Biochemist: The target is phospholipase A2, with this sequence: MIMVKIYGRYCGPGWTAGKARAAKDTPKKAFFAVKPIDALDNACRSHDWRCKRDGGCTSNSDRLLANAADKVAKDPSESRETRIAARVIRDGIMIASRIRLE

The starting minibinder is: DEEFSDEELLLKLLYEAKQTVEELIAKSGKNPKALKKFFKELVRYALESFEFFKSNGSSREEILQFLKFLAEQIEIFLKAAKKLQ

Predicted structure:
Amino acid sequence: MIMVKIYGRYCGPGWTAGKARAAKDTPKKAFFAVKPIDALDNACRSHDWRCKRDGGCTSNSDRLLANAADKVAKDPSESRETRIAARVIRDGIMIASRIRLE
Amino acid sequence: DEEFSDEELLLKLLYEAKQTVEELIAKSGKNPKALKKFFKELVRYALESFEFFKSNGSSREEILQFLKFLAEQIEIFLKAAKKLQ
Repeated sequence: MIMVKIYGRYCGPGWTAGKARAAKDTPKKAFFAVKPIDALDNACRSHDWRCKRDGGCTSNSDRLLANAADKVAKDPSESRETRIAARVIRDGIMIASRIRLE
Repeated sequence: DEEFSDEELLLKLLYEAKQTVEELIAKSGKNPKALKKFFKELVRYALESFEFFKSNGSSREEILQFLKFLAEQIEIFLKAAKKLQ
């Protein structure tokens, strides 16, 4: 699995609890050992956890992350860096979801 | 080994993918609007992500990991697009 940190401690393929590792390979204790840095990162953690528990990501889990990221991307009270990261996360998860369904 | 910059590698990857998409459209003709739209979204995502990594001060190694991930996603997309045509 290719591991890419996008943001925070949970956002990115194979980026779990601040380390380059897949959520499926991260025991529950280690998975929750660190706190997300903000609401966007918490949405990524929630998505990782759901995919781990379900044995894979679903269109529903992907849509929930995309919606949370979209809200952050469009929130003018967020920093420019966070809004850009949110767009990357939103677009990335929707592309992955679309490819997974094909 | 480091003959190309990160940006050159990205552009080369996207150009090669574009050529494959155009070939699929020319051969099939079936549902070209959906394929074109998704590829445009993929390109936008790739460019947006690359700029994000550059502005964030990401190392060459981190950017290369993203490019490898992107290449994998493009390959899956093109294989799926070929089947659906």

Structural biologist: All structures and binding effects here are computed estimates that only experiments could confirm.

Biochemist: The first round is F52D in the binder. What does that phenylalanine touch, and what happens?

Structural biologist: It rests against target I6, I84, A85 and V88. The mutation is predicted to impair binding. The binder shifts, and the aspartate keeps only I84 of those partners while forming a salt bridge with target R87. That charge pair probably cannot repay the lost hydrophobic contact. The starting sequence remains the working design.

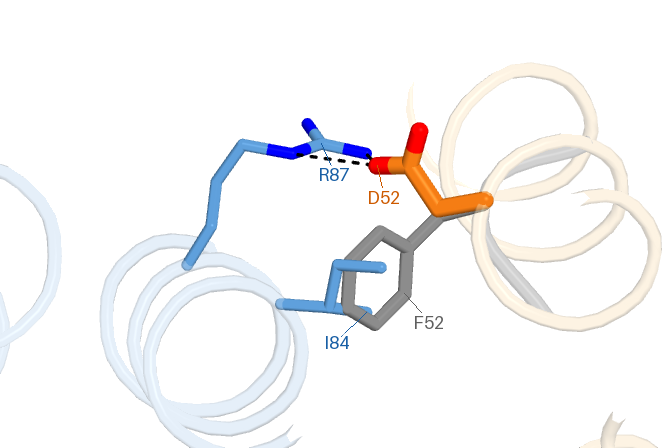
F52D near target I84 and R87, with the old binder laid onto the new pose, the old side chain gray, the new one orange and target residues blue. These views use one predicted model apiece and draw its polar contacts as dashes; the text follows the consensus of the predictions, so the two can differ.

Biochemist: What about R44A?

Structural biologist: Binder R44 only grazes target D91. The predicted effect is neutral. Alanine makes no lasting contact with the target, so the arginine seems to contribute little. The mutation is not kept.

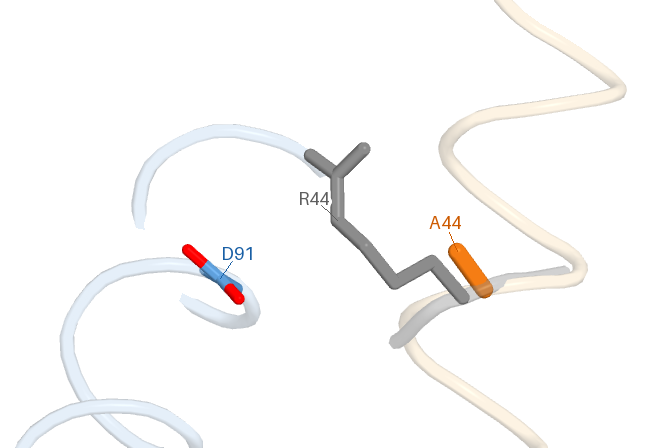
R44A beside target D91.

Biochemist: How does F69W fare?

Structural biologist: F69, on the binder's third helix, lies against the target loop residues I2, V4 and P13. With tryptophan the design is more likely to bind, by the model. The partners stay the same, and the larger ring may cover them more fully, although binder Q73 loosens its contact with target I99. W69 enters the working design.

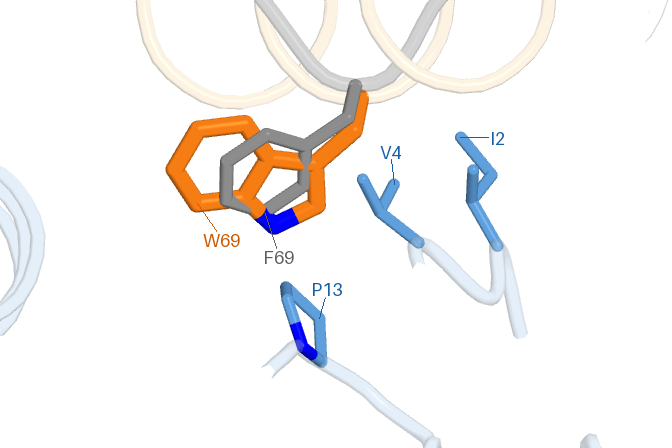
F69W with target I2, V4 and P13.

Biochemist: And L42I, on the second helix?

Structural biologist: The leucine sits against target I95. This mutation is predicted to improve binding, and it is carried forward too. Isoleucine only brushes target I95 and I99, and binder F53 loses contact with target V4, so the contacts don't explain the gain.

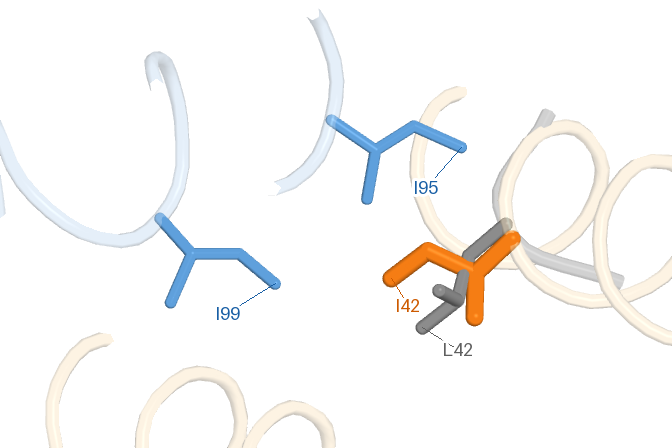
L42I near target I95 and I99.

Biochemist: What does F66V do?

Structural biologist: F66, on the third helix, contacts target V4. The predicted effect is strongly negative, so F66 stays. Valine still reaches V4, but binder Q65 loses a hydrogen bond to the backbone of target M3, while new contacts appear elsewhere, including a salt bridge from binder R44 to target D91. A small, beta-branched residue may change how this helix sits.

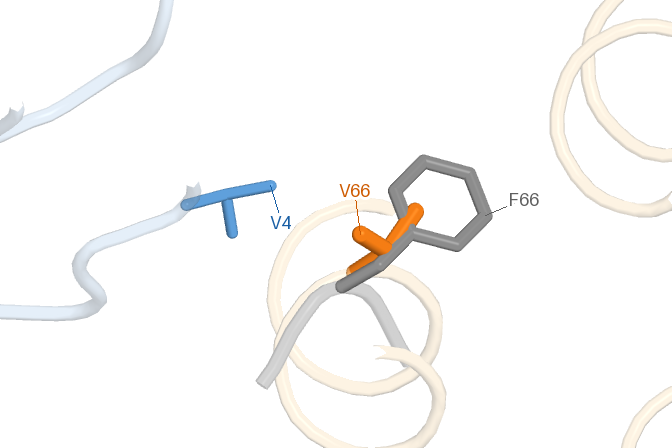
F66V beside target V4.

Biochemist: The next round combines Y45F/W69L/E72K. Where do those sit?

Structural biologist: Binder Y45 lies on the target helix at D91, G92 and I95. Binder W69 covers target I2, V4 and P13, and binder E72 also touches I2. The set is predicted to impair binding and is dropped. F45 adds target V88, but L69 keeps only V4, K72 hardly reaches I2, and binder Q65 and F66 lose their target contacts. A looser hold on the target's N-terminal loop is a plausible cause, though no single mutation can be blamed.

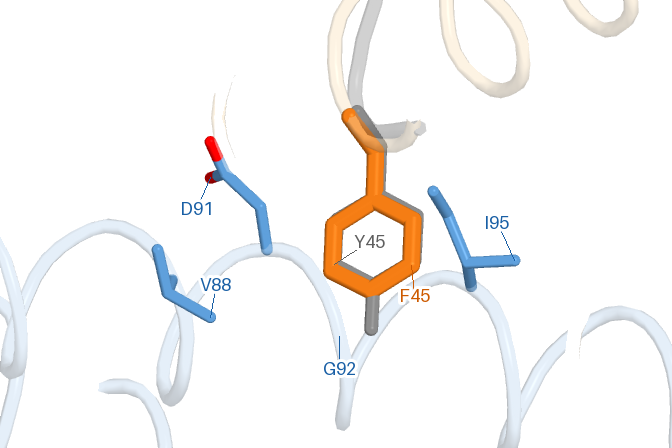
Y45F with target V88, D91, G92 and I95.

Biochemist: What happens with K68A/I76Y/F77R?

Structural biologist: All are on the third helix, where K68 touches target I2, and I76 and F77 meet target I99. This variant is less likely to bind, by the model, and is set aside. Those contacts persist, and R77 adds a salt bridge to target E102. However, binder F38 loses target I95 and R98, and the hydrogen bond from binder Q65 disappears. The disturbance may outweigh the new charge pair.

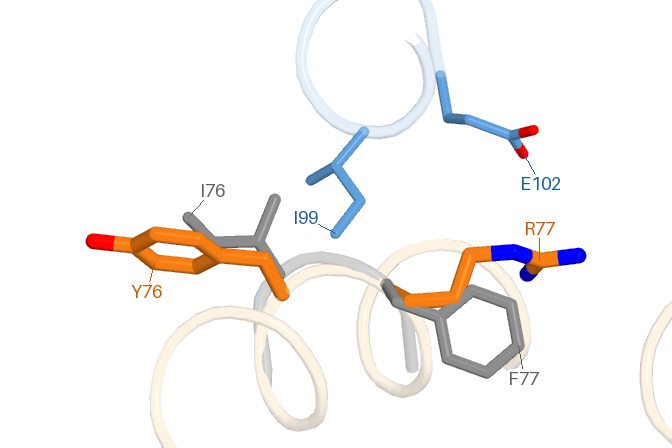
I76Y/F77R near target I99 and E102.

Biochemist: And Y45M/F52Y/Q65A?

Structural biologist: Y45 contacts target D91, G92 and I95, F52 covers the patch around target I6 and V88, and Q65 bonds to the backbone of target M3. Predicted binding is about unchanged, so the working design stands. M45 and Y52 keep their predecessors' partners, and Y52 adds a hydrogen bond to the I6 backbone. A65 gives up the M3 bond, and binder F66 loses target V4. Gains and losses may cancel, or each may be small.

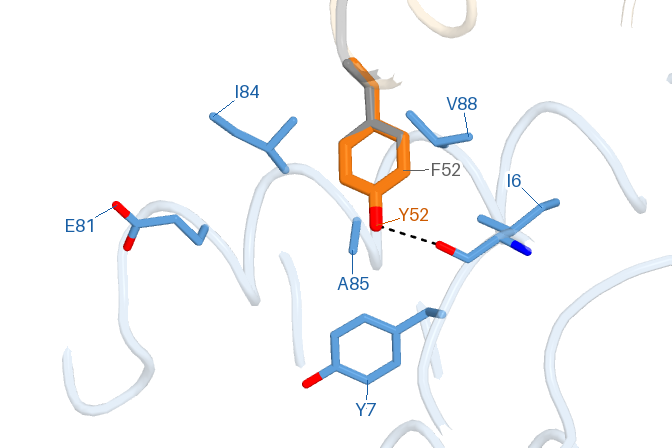
F52Y among target I6, Y7, E81, I84, A85 and V88.

Biochemist: What comes of Q73D?

Structural biologist: Binder Q73 makes only glancing contact with target A96 and I99. The mutation is predicted to impair binding severely and is discarded. Aspartate still skims I99, and binder Q65 loses its backbone bond. These small changes hardly explain the effect. One possibility is that a charge beside this hydrophobic surface is costly, because it must shed water without gaining a partner.

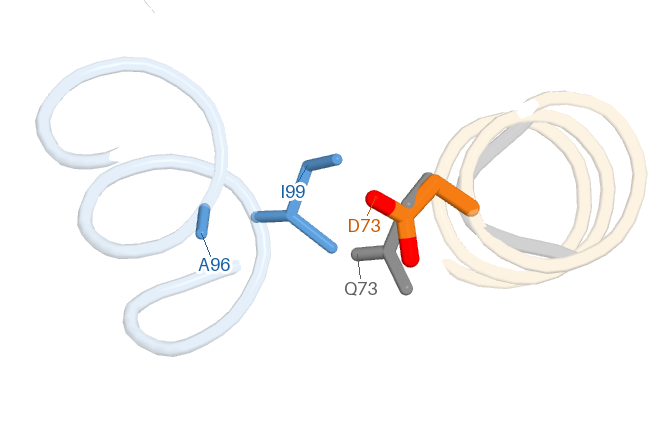
Q73D near target A96 and I99.

Biochemist: E48K reverses a charge. What follows?

Structural biologist: E48, on the second helix, forms a salt bridge with target R87 but also sits near the negative target D91. The design is about as likely to bind as before, by the model. Lysine pairs with D91 and lies near the positive target R90, apparently trading one mix of attraction and repulsion for another. E48 stays.

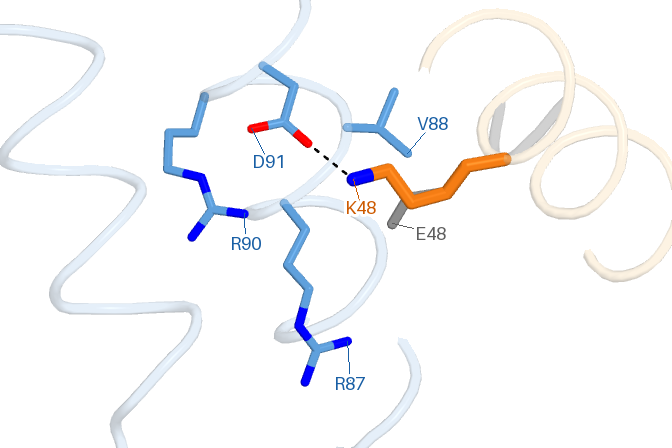
E48K with target R87, V88, R90 and D91.

Biochemist: And E48D, which keeps the charge?

Structural biologist: It shortens that same glutamate between target R87 and D91. The predicted effect is again neutral, and the mutation is not adopted. Aspartate loses the salt bridge while remaining near D91, which suggests that the bridge is worth little.

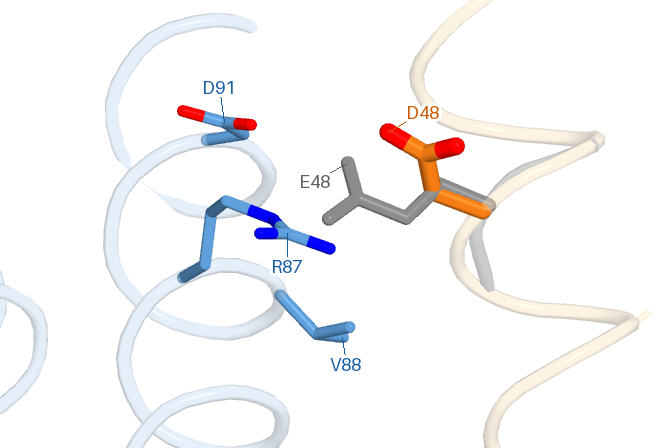
E48D with target R87, V88 and D91.

Biochemist: What about E72Q?

Structural biologist: Binder E72 leans on target I2. The change is predicted neither to improve nor to impair binding, so E72 remains. Glutamine makes the same contact, which probably depends on the length of the side chain more than on its charge.

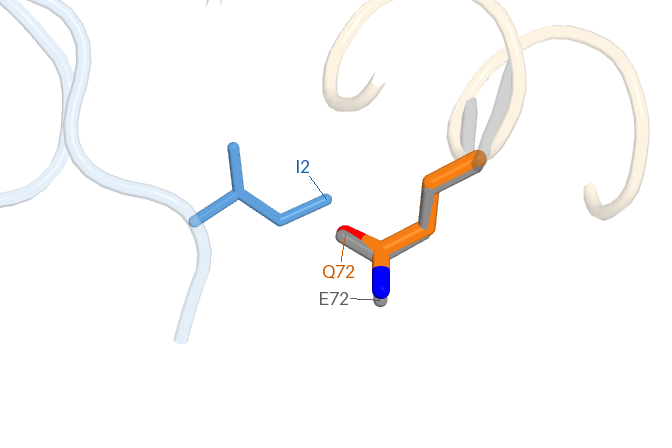
E72Q beside target I2.

Biochemist: How does F66I turn out?

Structural biologist: In the working design, F66 lies against target V4. Isoleucine makes the design far less likely to bind, by the model, and is rejected. It scarcely reaches V4, and binder Q65 loses its bond to target M3. Both contacts also vanish in the neutral Y45M/F52Y/Q65A round, so they are an incomplete explanation. Isoleucine and valine are both beta-branched and nonaromatic, and may support this part of the helix less well than phenylalanine.

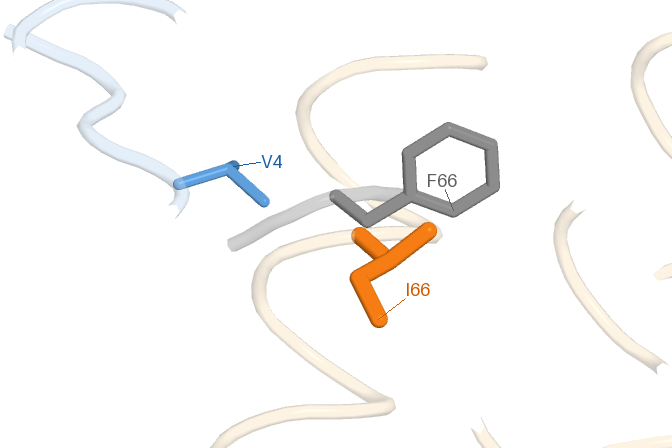
F66I beside target V4.

Biochemist: Next is F38W/F52S/W69Y. What do those aromatics touch?

Structural biologist: F38 rests on target I95, R98 and I99, F52 on target I6, I84, A85 and V88, and W69 on target I2, V4 and P13. The predicted effect is strongly negative, and none is kept. Y69 retains its partners, but W38 and S52 are left with only faint contacts, and binder A80 loses target E102. Weakening both hydrophobic patches is the likely cost, though this round cannot apportion it.

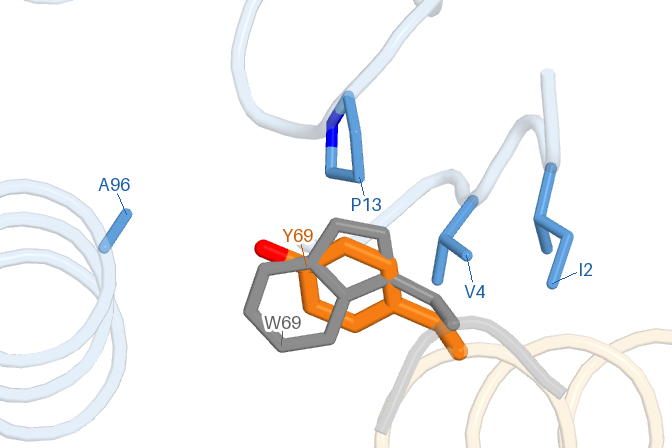
W69Y with target I2, V4, P13 and A96.

Biochemist: What does F38W do alone?

Structural biologist: It replaces the ring that spans target I95, R98 and I99. Alone it is predicted to impair binding greatly, so F38 stays. Tryptophan holds I95 and R98 but misses I99. The larger ring probably cannot settle where phenylalanine does.

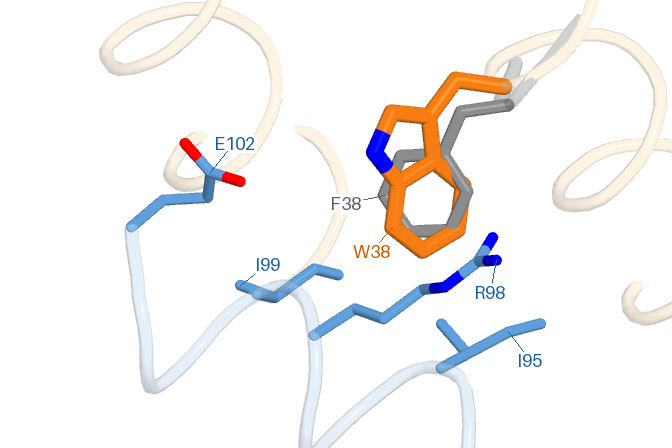
F38W near target I95, R98, I99 and E102.

Biochemist: And F38H?

Structural biologist: The starting contacts are again target I95, R98 and I99. The histidine variant is much less likely to bind, by the model, and is dropped. It lies against R98 and hydrogen bonds to both R98 and target E102, but leaves both isoleucines. Polar bonds appear to be a poor substitute for hydrophobic contact here.

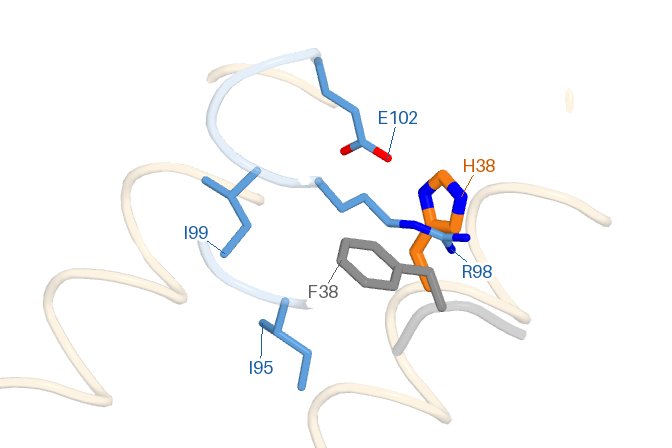
F38H near target I95, R98, I99 and E102.

Biochemist: What is the result of F38A/E41D/E48D?

Structural biologist: Besides the ring on target I95, R98 and I99, this changes two salt-bridging glutamates, E41 with target R98 and E48 with target R87. The predicted effect is large and negative, leaving the working design as it is. A38 only brushes R98, D41 keeps its bridge and D48 loses its own. Since E48D alone is neutral, losing the ring is the likeliest cause, although it is not isolated.

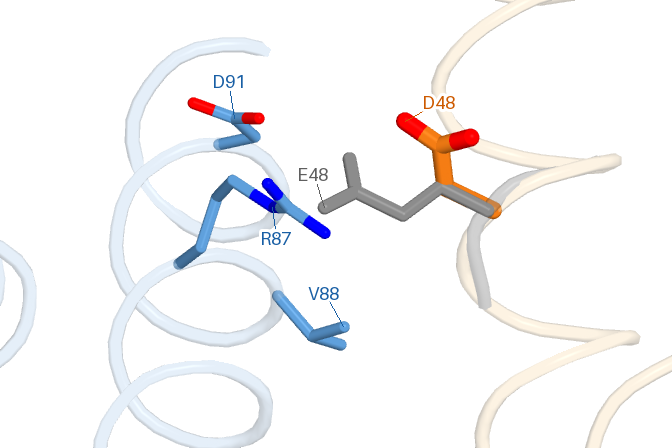
E48D beside target R87, V88 and D91.

Biochemist: How about F4L/Y45F/A80K?

Structural biologist: Binder F4 is in a loop with no stable target contact, Y45 lies on target D91, G92 and I95, and A80 touches target E102. Together the mutations are predicted to improve binding, and all join the working design. Binder L4 still makes no lasting contact. F45 adds target V88, while K80 keeps E102 and hydrogen bonds to the backbone of target I99 and R100. Broader hydrophobic contact could help, as could a positive charge at the C-terminal end of the target helix, but the credit cannot be divided.

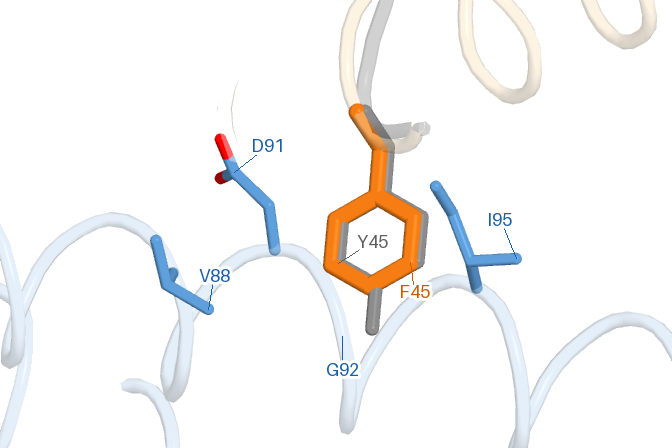
Y45F beside target V88, D91, G92 and I95.

Biochemist: And F38M/E72A/A81V?

Structural biologist: F38 covers target I95, R98 and I99, E72 touches target I2, and binder A81 has no regular target partner. This design is less likely to bind, by the model, and is not retained. M38 keeps R98 and I99 but loses I95, A72 hardly meets I2, and V81 gains no partner. Thinner contact at either of the first two sites could be responsible.

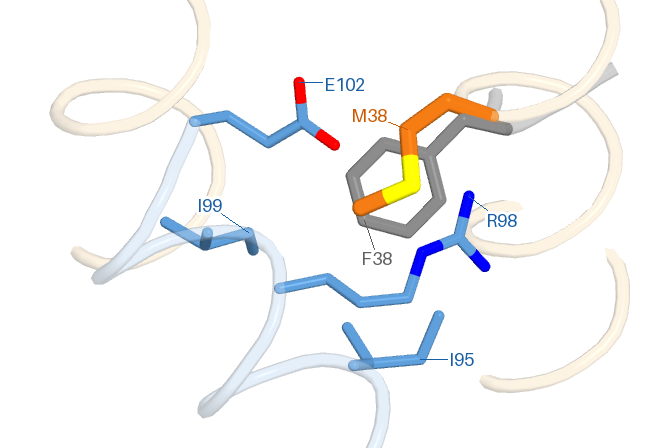
F38M near target I95, R98, I99 and E102.

Biochemist: Which design comes out best overall?

Structural biologist: The one carrying F4L/L42I/Y45F/F69W/A80K. It is far more likely to bind than the starting design, by the model, and its interface is predicted with confidence.

Its sequence is: DEELSDEELLLKLLYEAKQTVEELIAKSGKNPKALKKFFKEIVRFALESFEFFKSNGSSREEILQFLKWLAEQIEIFLKKAKKLQ

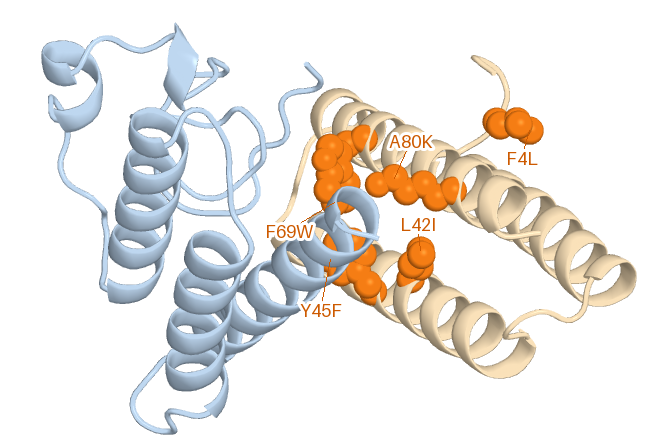
The whole final complex, with the target pale blue, the binder pale orange and the side chains that differ from the start as orange spheres.

Biochemist: So what does this target want from a binder?

Structural biologist: The predictions favor two helices that lay hydrophobic, largely aromatic side chains across the target's C-terminal helix and N-terminal loop. At binder position 38 they favor phenylalanine, which reaches target I95, R98 and I99 together, and every design replacing it fares worse. Position 52 suits an aromatic ring on target I6, I84, A85 and V88, with tyrosine tolerated in one combination. Against the target loop, they prefer phenylalanine at 66 and tryptophan at 69.

Isoleucine is favored over leucine at binder position 42, for unclear reasons. Binder F45, against target V88 and I95, and K80, at the end of the target helix, are favored as a group with L4. Binder I76 and F77 add hydrophobic cover for target I99, though neither is tested alone. The charges at binder positions 44, 48 and 72 seem to matter little.

The predictions argue against valine or isoleucine at 66, aspartate at 73, and small or charged residues at 52. They also discourage giving up hydrophobic contact to gain a salt bridge or hydrogen bond, and favor keeping a well-fitting ring on each of the target's nonpolar patches.